Student: What is the target, and where does the binder sit?

Tutor: It is a thioredoxin-dependent peroxiredoxin from Aureispira, possibly just one domain. The modelled site spans a helix and neighbouring loops and strands, mixing charged and hydrophobic side chains.

Student: The target sequence is: MEIGDQLPAFSLRNQNNELITSQDWIGSPVVIYFYPSDYTRICTAQACSFRNRFNDFESLDVRIIGISHNSVASHRKFATEYQLPFDILSDEKDEVRQLFAVPKGVFGLLSGRVTYIFDAKGKLIKHYQADFKAKEHIVKALDVVKTLI

The starting nanobody, numbered sequentially rather than by an antibody scheme, is: QVQLVESGGGLVQAGGSLKVSCAASGRTFSLPAMAWFRQAPGKEREFVSGIRLSEKTEYADSVKGRFTISRDNTKNTVSLQMDSLKPEDTAVYYCAATLTWRGRRDLRGKYDYWGQGTQVTVSS

In silico complex, binder last:
Amino acid sequence: MEIGDQLPAFSLRNQNNELITSQDWIGSPVVIYFYPSDYTRICTAQACSFRNRFNDFESLDVRIIGISHNSVASHRKFATEYQLPFDILSDEKDEVRQLFAVPKGVFGLLSGRVTYIFDAKGKLIKHYQADFKAKEHIVKALDVVKTLI
Amino acid sequence: QVQLVESGGGLVQAGGSLKVSCAASGRTFSLPAMAWFRQAPGKEREFVSGIRLSEKTEYADSVKGRFTISRDNTKNTVSLQMDSLKPEDTAVYYCAATLTWRGRRDLRGKYDYWGQGTQVTVSS
């Protein structure tokens, strides 16, 4: 995806098996982060960093969405254990990851760790890839959303 | 997992004040949204007030200016200060909470957990 692209239309189930539809996000900024898998050290650190800064996003009316290939059941355990206050969506067939054309990780070792920030009109305004810098994804996202007022 | 326990209900004369509180247990991180609903005999449960983690608030029109919602994020506690009480405020008051925030501010929506309620009775 490139800057200025429209938020793709899709539906995936969250950790509570509720159908979440991307078109419902129009009207507020959204931070969508793709991560390789639940429970890995870096994926856990990233999810916890978004949780720890959740109030900063929530006070700006910014939605946080996580997406990985893990099942609904895996996401439920992961979100319950780490008390994640945002939806994590199950993309078991990687269909939404492909829809975003999410780049592969370094040397093809990971599915790629990329954060996308869309404005309230659903336009992509920033993307950030770093496979091993979990907290940097949160810092970059906050820097961008603060400019949206 | 999350348990909500209301307290502070009771009997009060019209024009009086009462504070109800709700404590959440079973969670170490702050709940994204907490709210109060009420149900009078023979009526449907209705929204009273809600508060987000950022402390942004919403009130039903019938209680604006008389009720004040607040929260203590370190204790996961929500309180409702009820002033200028009227007999029509008589109801069971329920605490509600959600585990997730989806970027929408609709505090009148669906909640994941509910308390057992506390009775508030306003005599004329």

Tutor: Every structure and binding effect here is computed, not measured in a laboratory.

Student: Does L99V in CDR3 strengthen, weaken or preserve binding?

Tutor: Strengthens it, by this estimate, so it enters the parent sequence. Valine, like leucine, only grazes the target's Leu84 and Pro85, so contacts don't explain the gain.

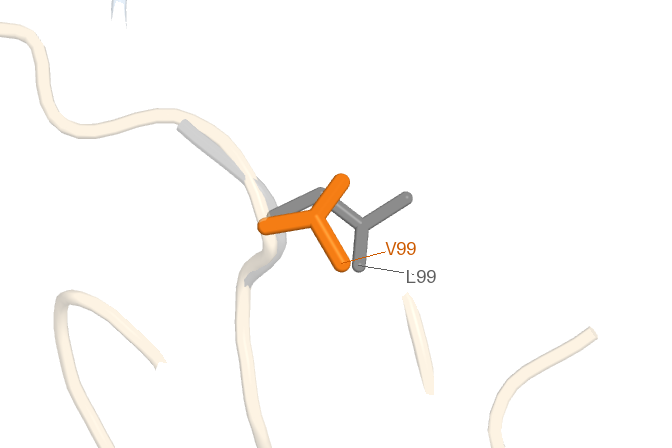
L99V, with no target residue near enough to draw; close-ups show old side chains gray, new ones orange and target residues blue. These views use one predicted model apiece and draw its polar contacts as dashes; the text goes by what most predictions agree on, which may be fewer bonds.

Student: Does R102S, also in CDR3, outperform the parent sequence?

Tutor: No, predicted performance is on par, and arginine stays. Serine gives up salt bridges to the target's Glu18 and Asp87 and a backbone hydrogen bond to Arg63. The binder's Arg105 newly meets Arg63, perhaps compensating, although CDR2 loses some contact with Glu58.

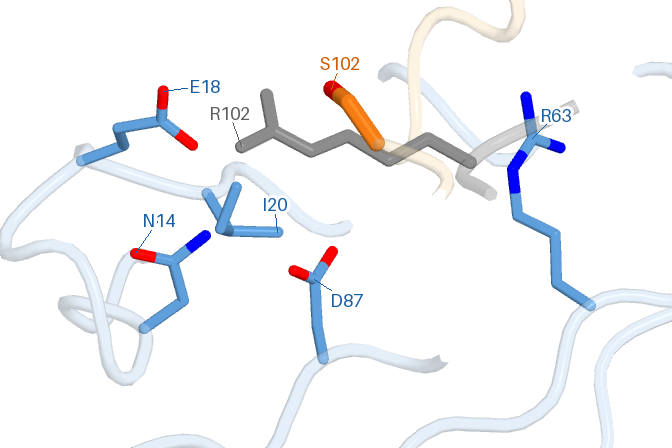
R102S with target Glu18, Arg63 and Asp87.

Student: Would F29S in CDR1 help or hurt?

Tutor: Hurt badly, the prediction says. Phenylalanine rests against the target's Arg51 and Gln83, and its backbone hydrogen-bonds to Gln83. With serine, no reliable pose emerges, suggesting the ring helps seat this loop.

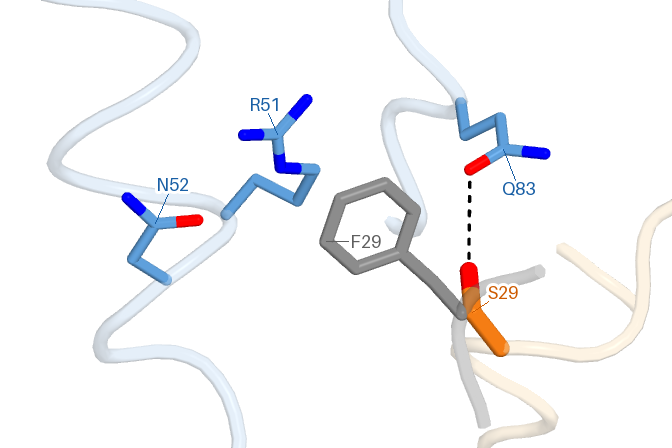
F29S with target Arg51, Asn52 and Gln83.

Student: What is your estimate for R102Y?

Tutor: It weakens predicted binding, and the placement becomes uncertain. Tyrosine cannot form arginine's salt bridges to the target's Glu18 and Asp87, but neither can serine, so the ring's shape may be the problem.

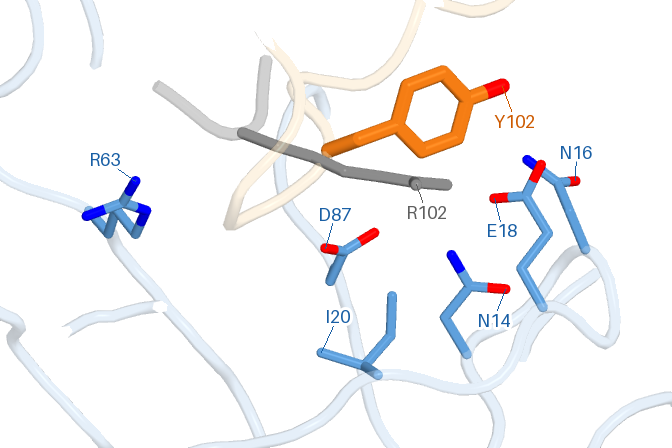
R102Y with target Glu18, Arg63 and Asp87.

Student: Does S54K in CDR2 beat the parent sequence?

Tutor: No, it is predicted to underperform. Serine hydrogen-bonds to the target's Glu58 through backbone and side chain, and lies against Ser59. Lysine merely brushes Asn55 and Ser59. New salt bridges from the binder's Arg105 to Glu58 and Asp61 apparently cannot compensate.

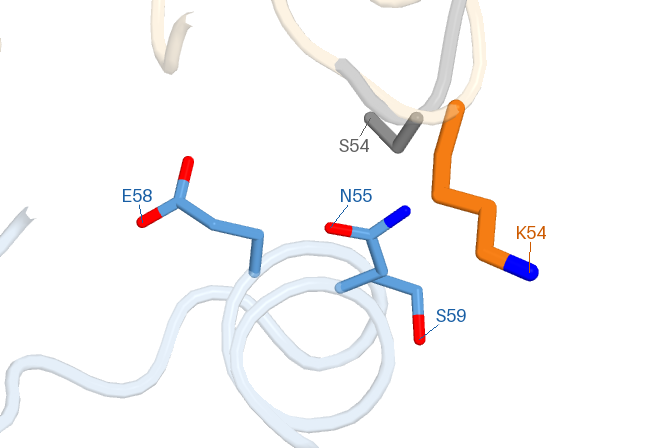
S54K with target Asn55, Glu58 and Ser59.

Student: Would R104P in CDR3 help or hurt?

Tutor: Help, in the model, and it is carried forward. Arginine hardly reaches the target, whereas proline settles against its Ser28 and Asp61. The ring may also stiffen the loop usefully, though the binder's Lys56 loses a hydrogen bond to Ser59.

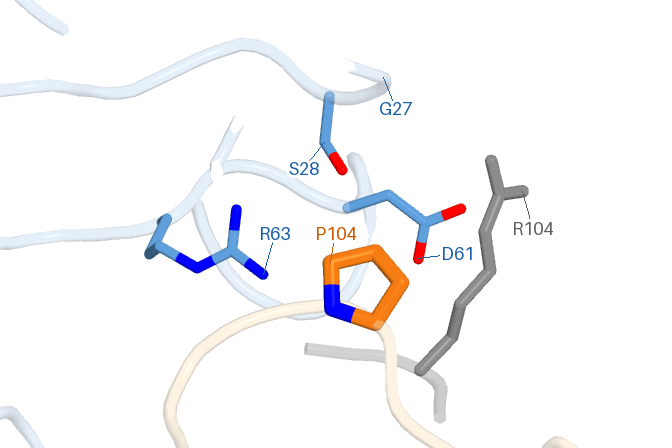
R104P with target Ser28, Asp61 and Arg63.

Student: How does G103T, next door, affect binding?

Tutor: It weakens it greatly, by this estimate. Glycine only skims the target's Arg63, yet threonine leaves no trustworthy pose. The loop may need backbone angles that glycine adopts most easily.

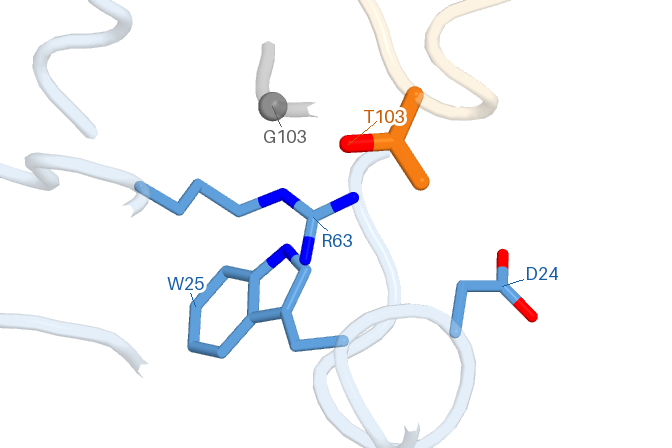
G103T laid onto the earlier pose, with target Asp24, Trp25 and Arg63.

Student: Does F29S outperform the parent sequence now that Pro104 is present?

Tutor: No, it is predicted to underperform. This time serine hydrogen-bonds to the target's Gln83, but the ring's contact with Arg51 is gone. A polar contact seems a poor substitute for that packing.

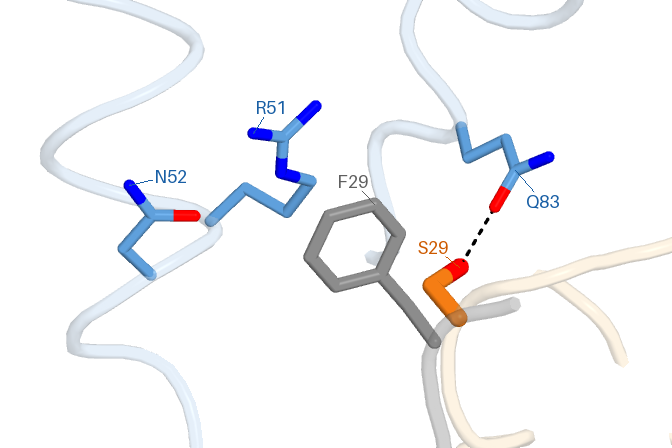
F29S in the Pro104 background, with target Arg51 and Gln83.

Student: Would G103L help or hurt?

Tutor: Hurt greatly, as computed. Replacing the glycine beside the target's Arg63 again leaves the pose unresolved. Leucine lacks threonine's hydroxyl and beta branch, so simply adding a side chain may be the trouble.

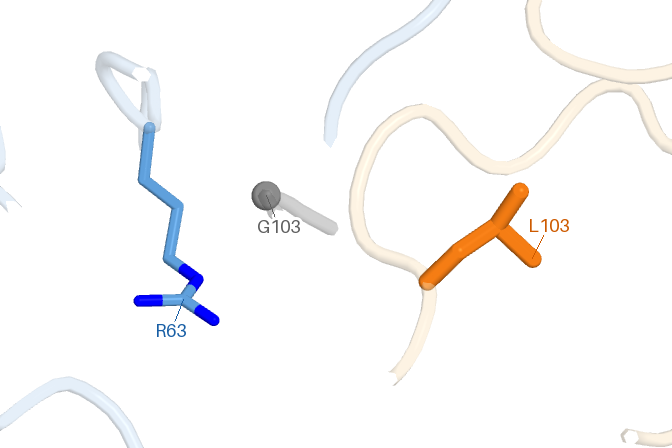
G103L laid onto the earlier pose, with target Arg63.

Student: What do you expect from R102K?

Tutor: Stronger binding, by this estimate, and it joins the parent sequence. Lysine keeps the salt bridges to the target's Glu18 and Asp87, while shedding the packing against Asp87 and the backbone bond to Arg63. A slimmer cation may fit better between these acids.

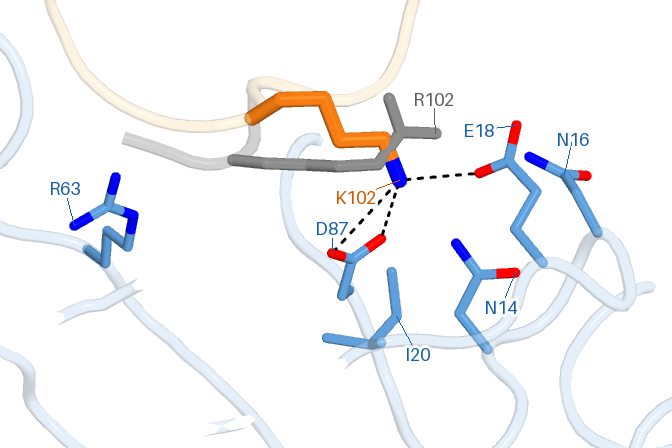
R102K with target Glu18, Arg63 and Asp87.

Student: Is P32I in CDR1 an improvement?

Tutor: No, it is predicted to fall far short. Both residues sit against the target's Phe54 and Pro85, but the binder's Thr28 loses its backbone hydrogen bond to Gln83. Proline may hold CDR1 in shape.

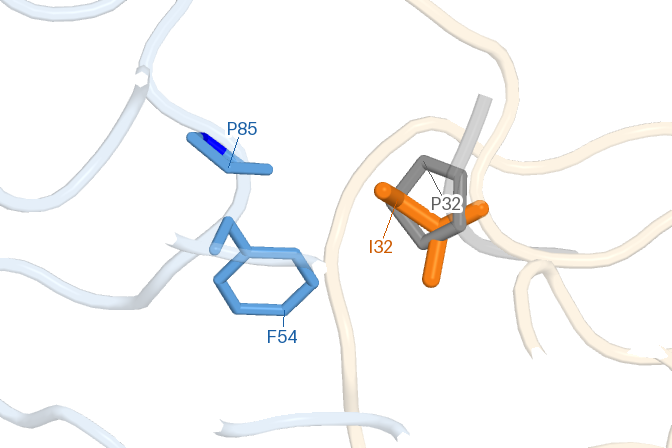
P32I with target Phe54 and Pro85.

Student: Would G103R help or hurt?

Tutor: Hurt severely, in the prediction. Unlike glycine, arginine presses a like charge against the target's Arg63, and the binder's Pro104 loses touch with Ser28. Repulsion may contribute, but uncharged replacements also fare badly, pointing to limited room or backbone strain.

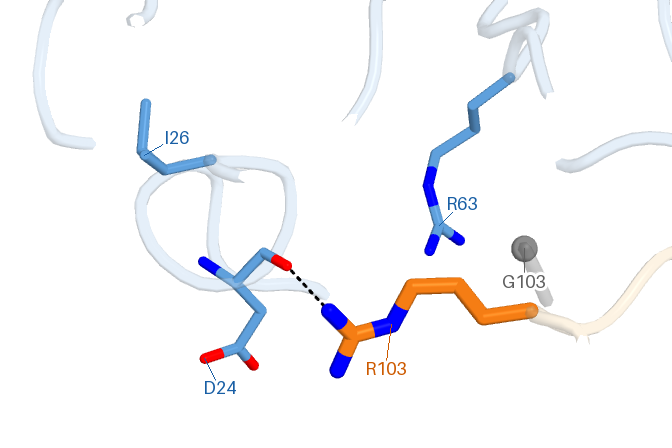
G103R with target Asp24, Ile26 and Arg63.

Student: Does R52N in CDR2 preserve binding?

Tutor: It weakens it sharply, by this estimate. Arginine forms salt bridges with the target's Glu58 and Asp61, and hydrogen-bonds to Glu58's backbone. Asparagine still touches and hydrogen-bonds to Glu58, but is shorter and neutral; either difference could matter. The binder's Pro104 also leaves Ser28.

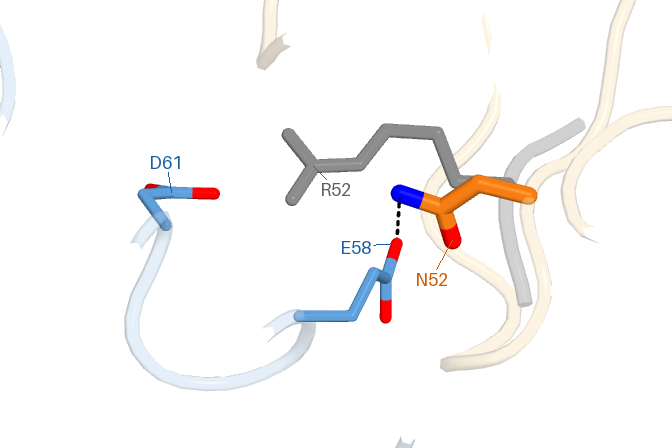
R52N with target Glu58 and Asp61.

Student: Does L53I in CDR2 outperform the parent sequence?

Tutor: No, they are predicted to be on par, so leucine stays. Isoleucine keeps the packing against the target's Phe54 and Asn55 and adds Glu58, without evident benefit.

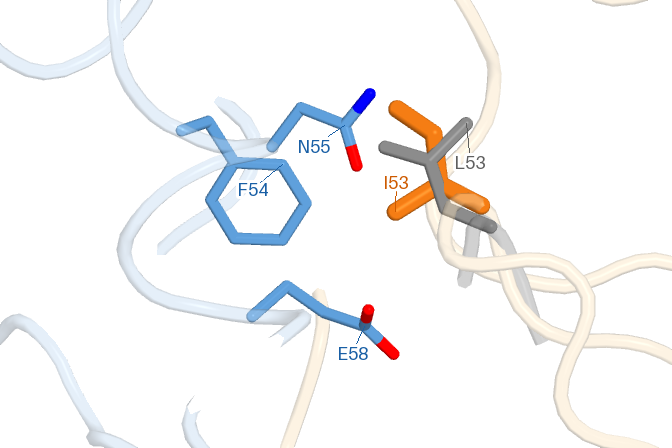
L53I with target Phe54, Asn55 and Glu58.

Student: Would W101Y in CDR3 help or hurt?

Tutor: Hurt, according to the model. Tryptophan spans the target's Phe54, Glu58, Asp61 and Val62. Tyrosine retains the backbone hydrogen bond with Pro85 but misses Asp61 and Val62, so the larger ring probably fills this surface better.

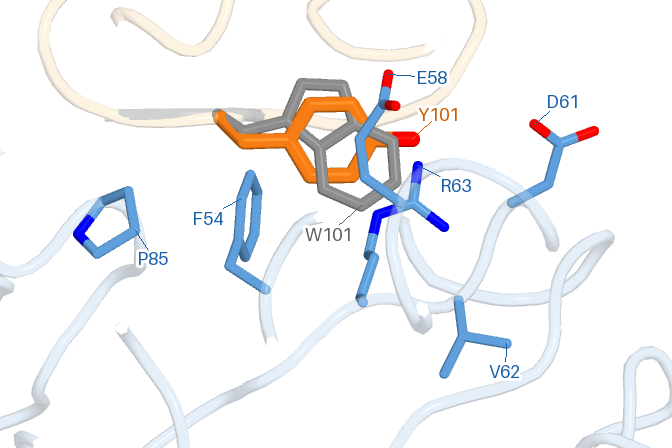
W101Y with target Phe54, Glu58, Asp61, Val62 and Pro85.

Student: What is your estimate for R52Y?

Tutor: It strengthens predicted binding and is kept. Tyrosine lies against the target's Glu58 without arginine's salt bridges or hydrogen bond. Meanwhile the binder's Lys56 gains a salt bridge and hydrogen bond to Glu58, and its Trp101 reaches Arg63. Given asparagine's result, size may matter more than charge here.

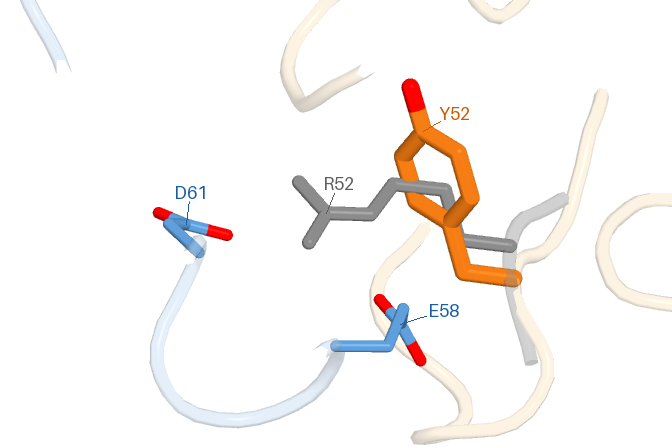
R52Y with target Glu58 and Asp61.

Student: Does T100S in CDR3 beat the parent sequence?

Tutor: No, it is predicted to do far worse. Threonine fits against the target's Phe86 and Asp87, while serine makes only glancing contact. The missing methyl group probably supplies that fit.

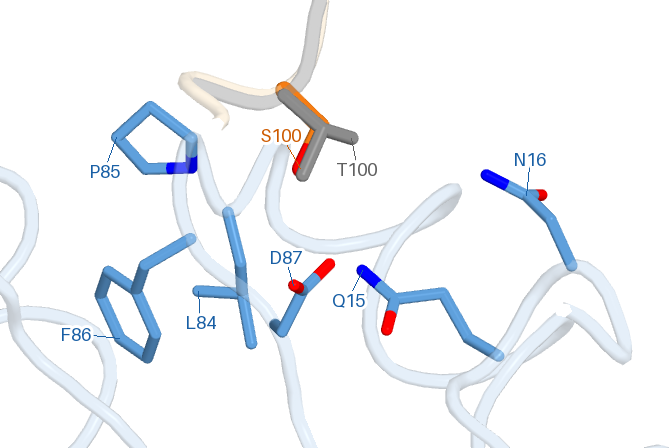
T100S with target Pro85, Phe86 and Asp87.

Student: Would L53T help or hurt?

Tutor: Neither, really, as modelled, and leucine remains. Threonine keeps contact with the target's Asn55 and loses Phe54, suggesting this position contributes little through that contact.

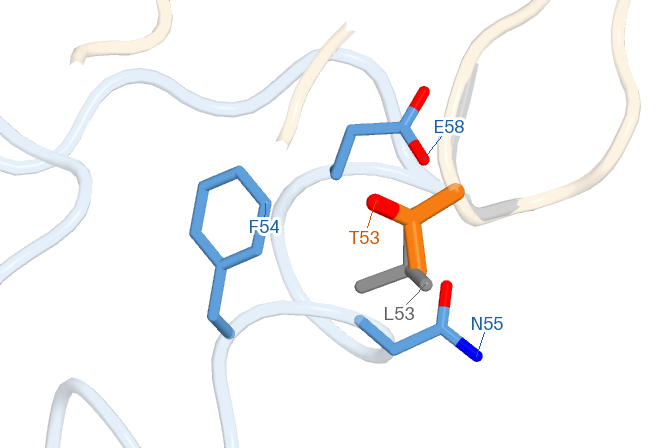
L53T with target Phe54, Asn55 and Glu58.

Student: Which variant is best overall?

Tutor: The one combining R52Y, L99V, R102K and R104P. It is predicted to bind far better than the start, with a confidently modelled interface.

Its sequence is: QVQLVESGGGLVQAGGSLKVSCAASGRTFSLPAMAWFRQAPGKEREFVSGIYLSEKTEYADSVKGRFTISRDNTKNTVSLQMDSLKPEDTAVYYCAATVTWKGPRDLRGKYDYWGQGTQVTVSS

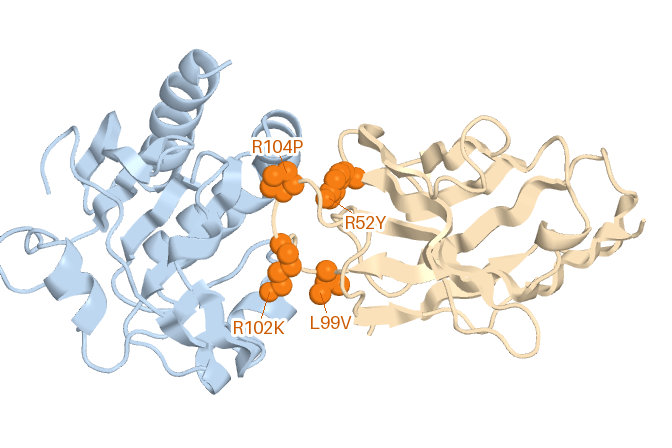
The final complex, with target pale blue, binder pale orange and mutated side chains as orange spheres.

Student: So what does this target want from a binder?

Tutor: The predictions favor close packing around the target's Phe54 and its Gln83 to Asp87 loop, supplied by the binder's aromatic Phe29, rigid Pro32, methyl-bearing Thr100 and broad Trp101. Facing the target's Glu58 and Asp61, they favor bulky Tyr52, small hydrogen-bonding Ser54 and compact Pro104, with Lys56 providing charge. They also prefer the binder's Lys102 toward the target's Glu18 and Asp87, and valine at binder position 99, while position 53 tolerates the substitutions tried.

They disfavor shrinking the binder's residues 29, 52, 100 or 101, replacing its Pro32, putting lysine at 54 or tyrosine at 102, and giving Gly103 a side chain beside the target's Arg63.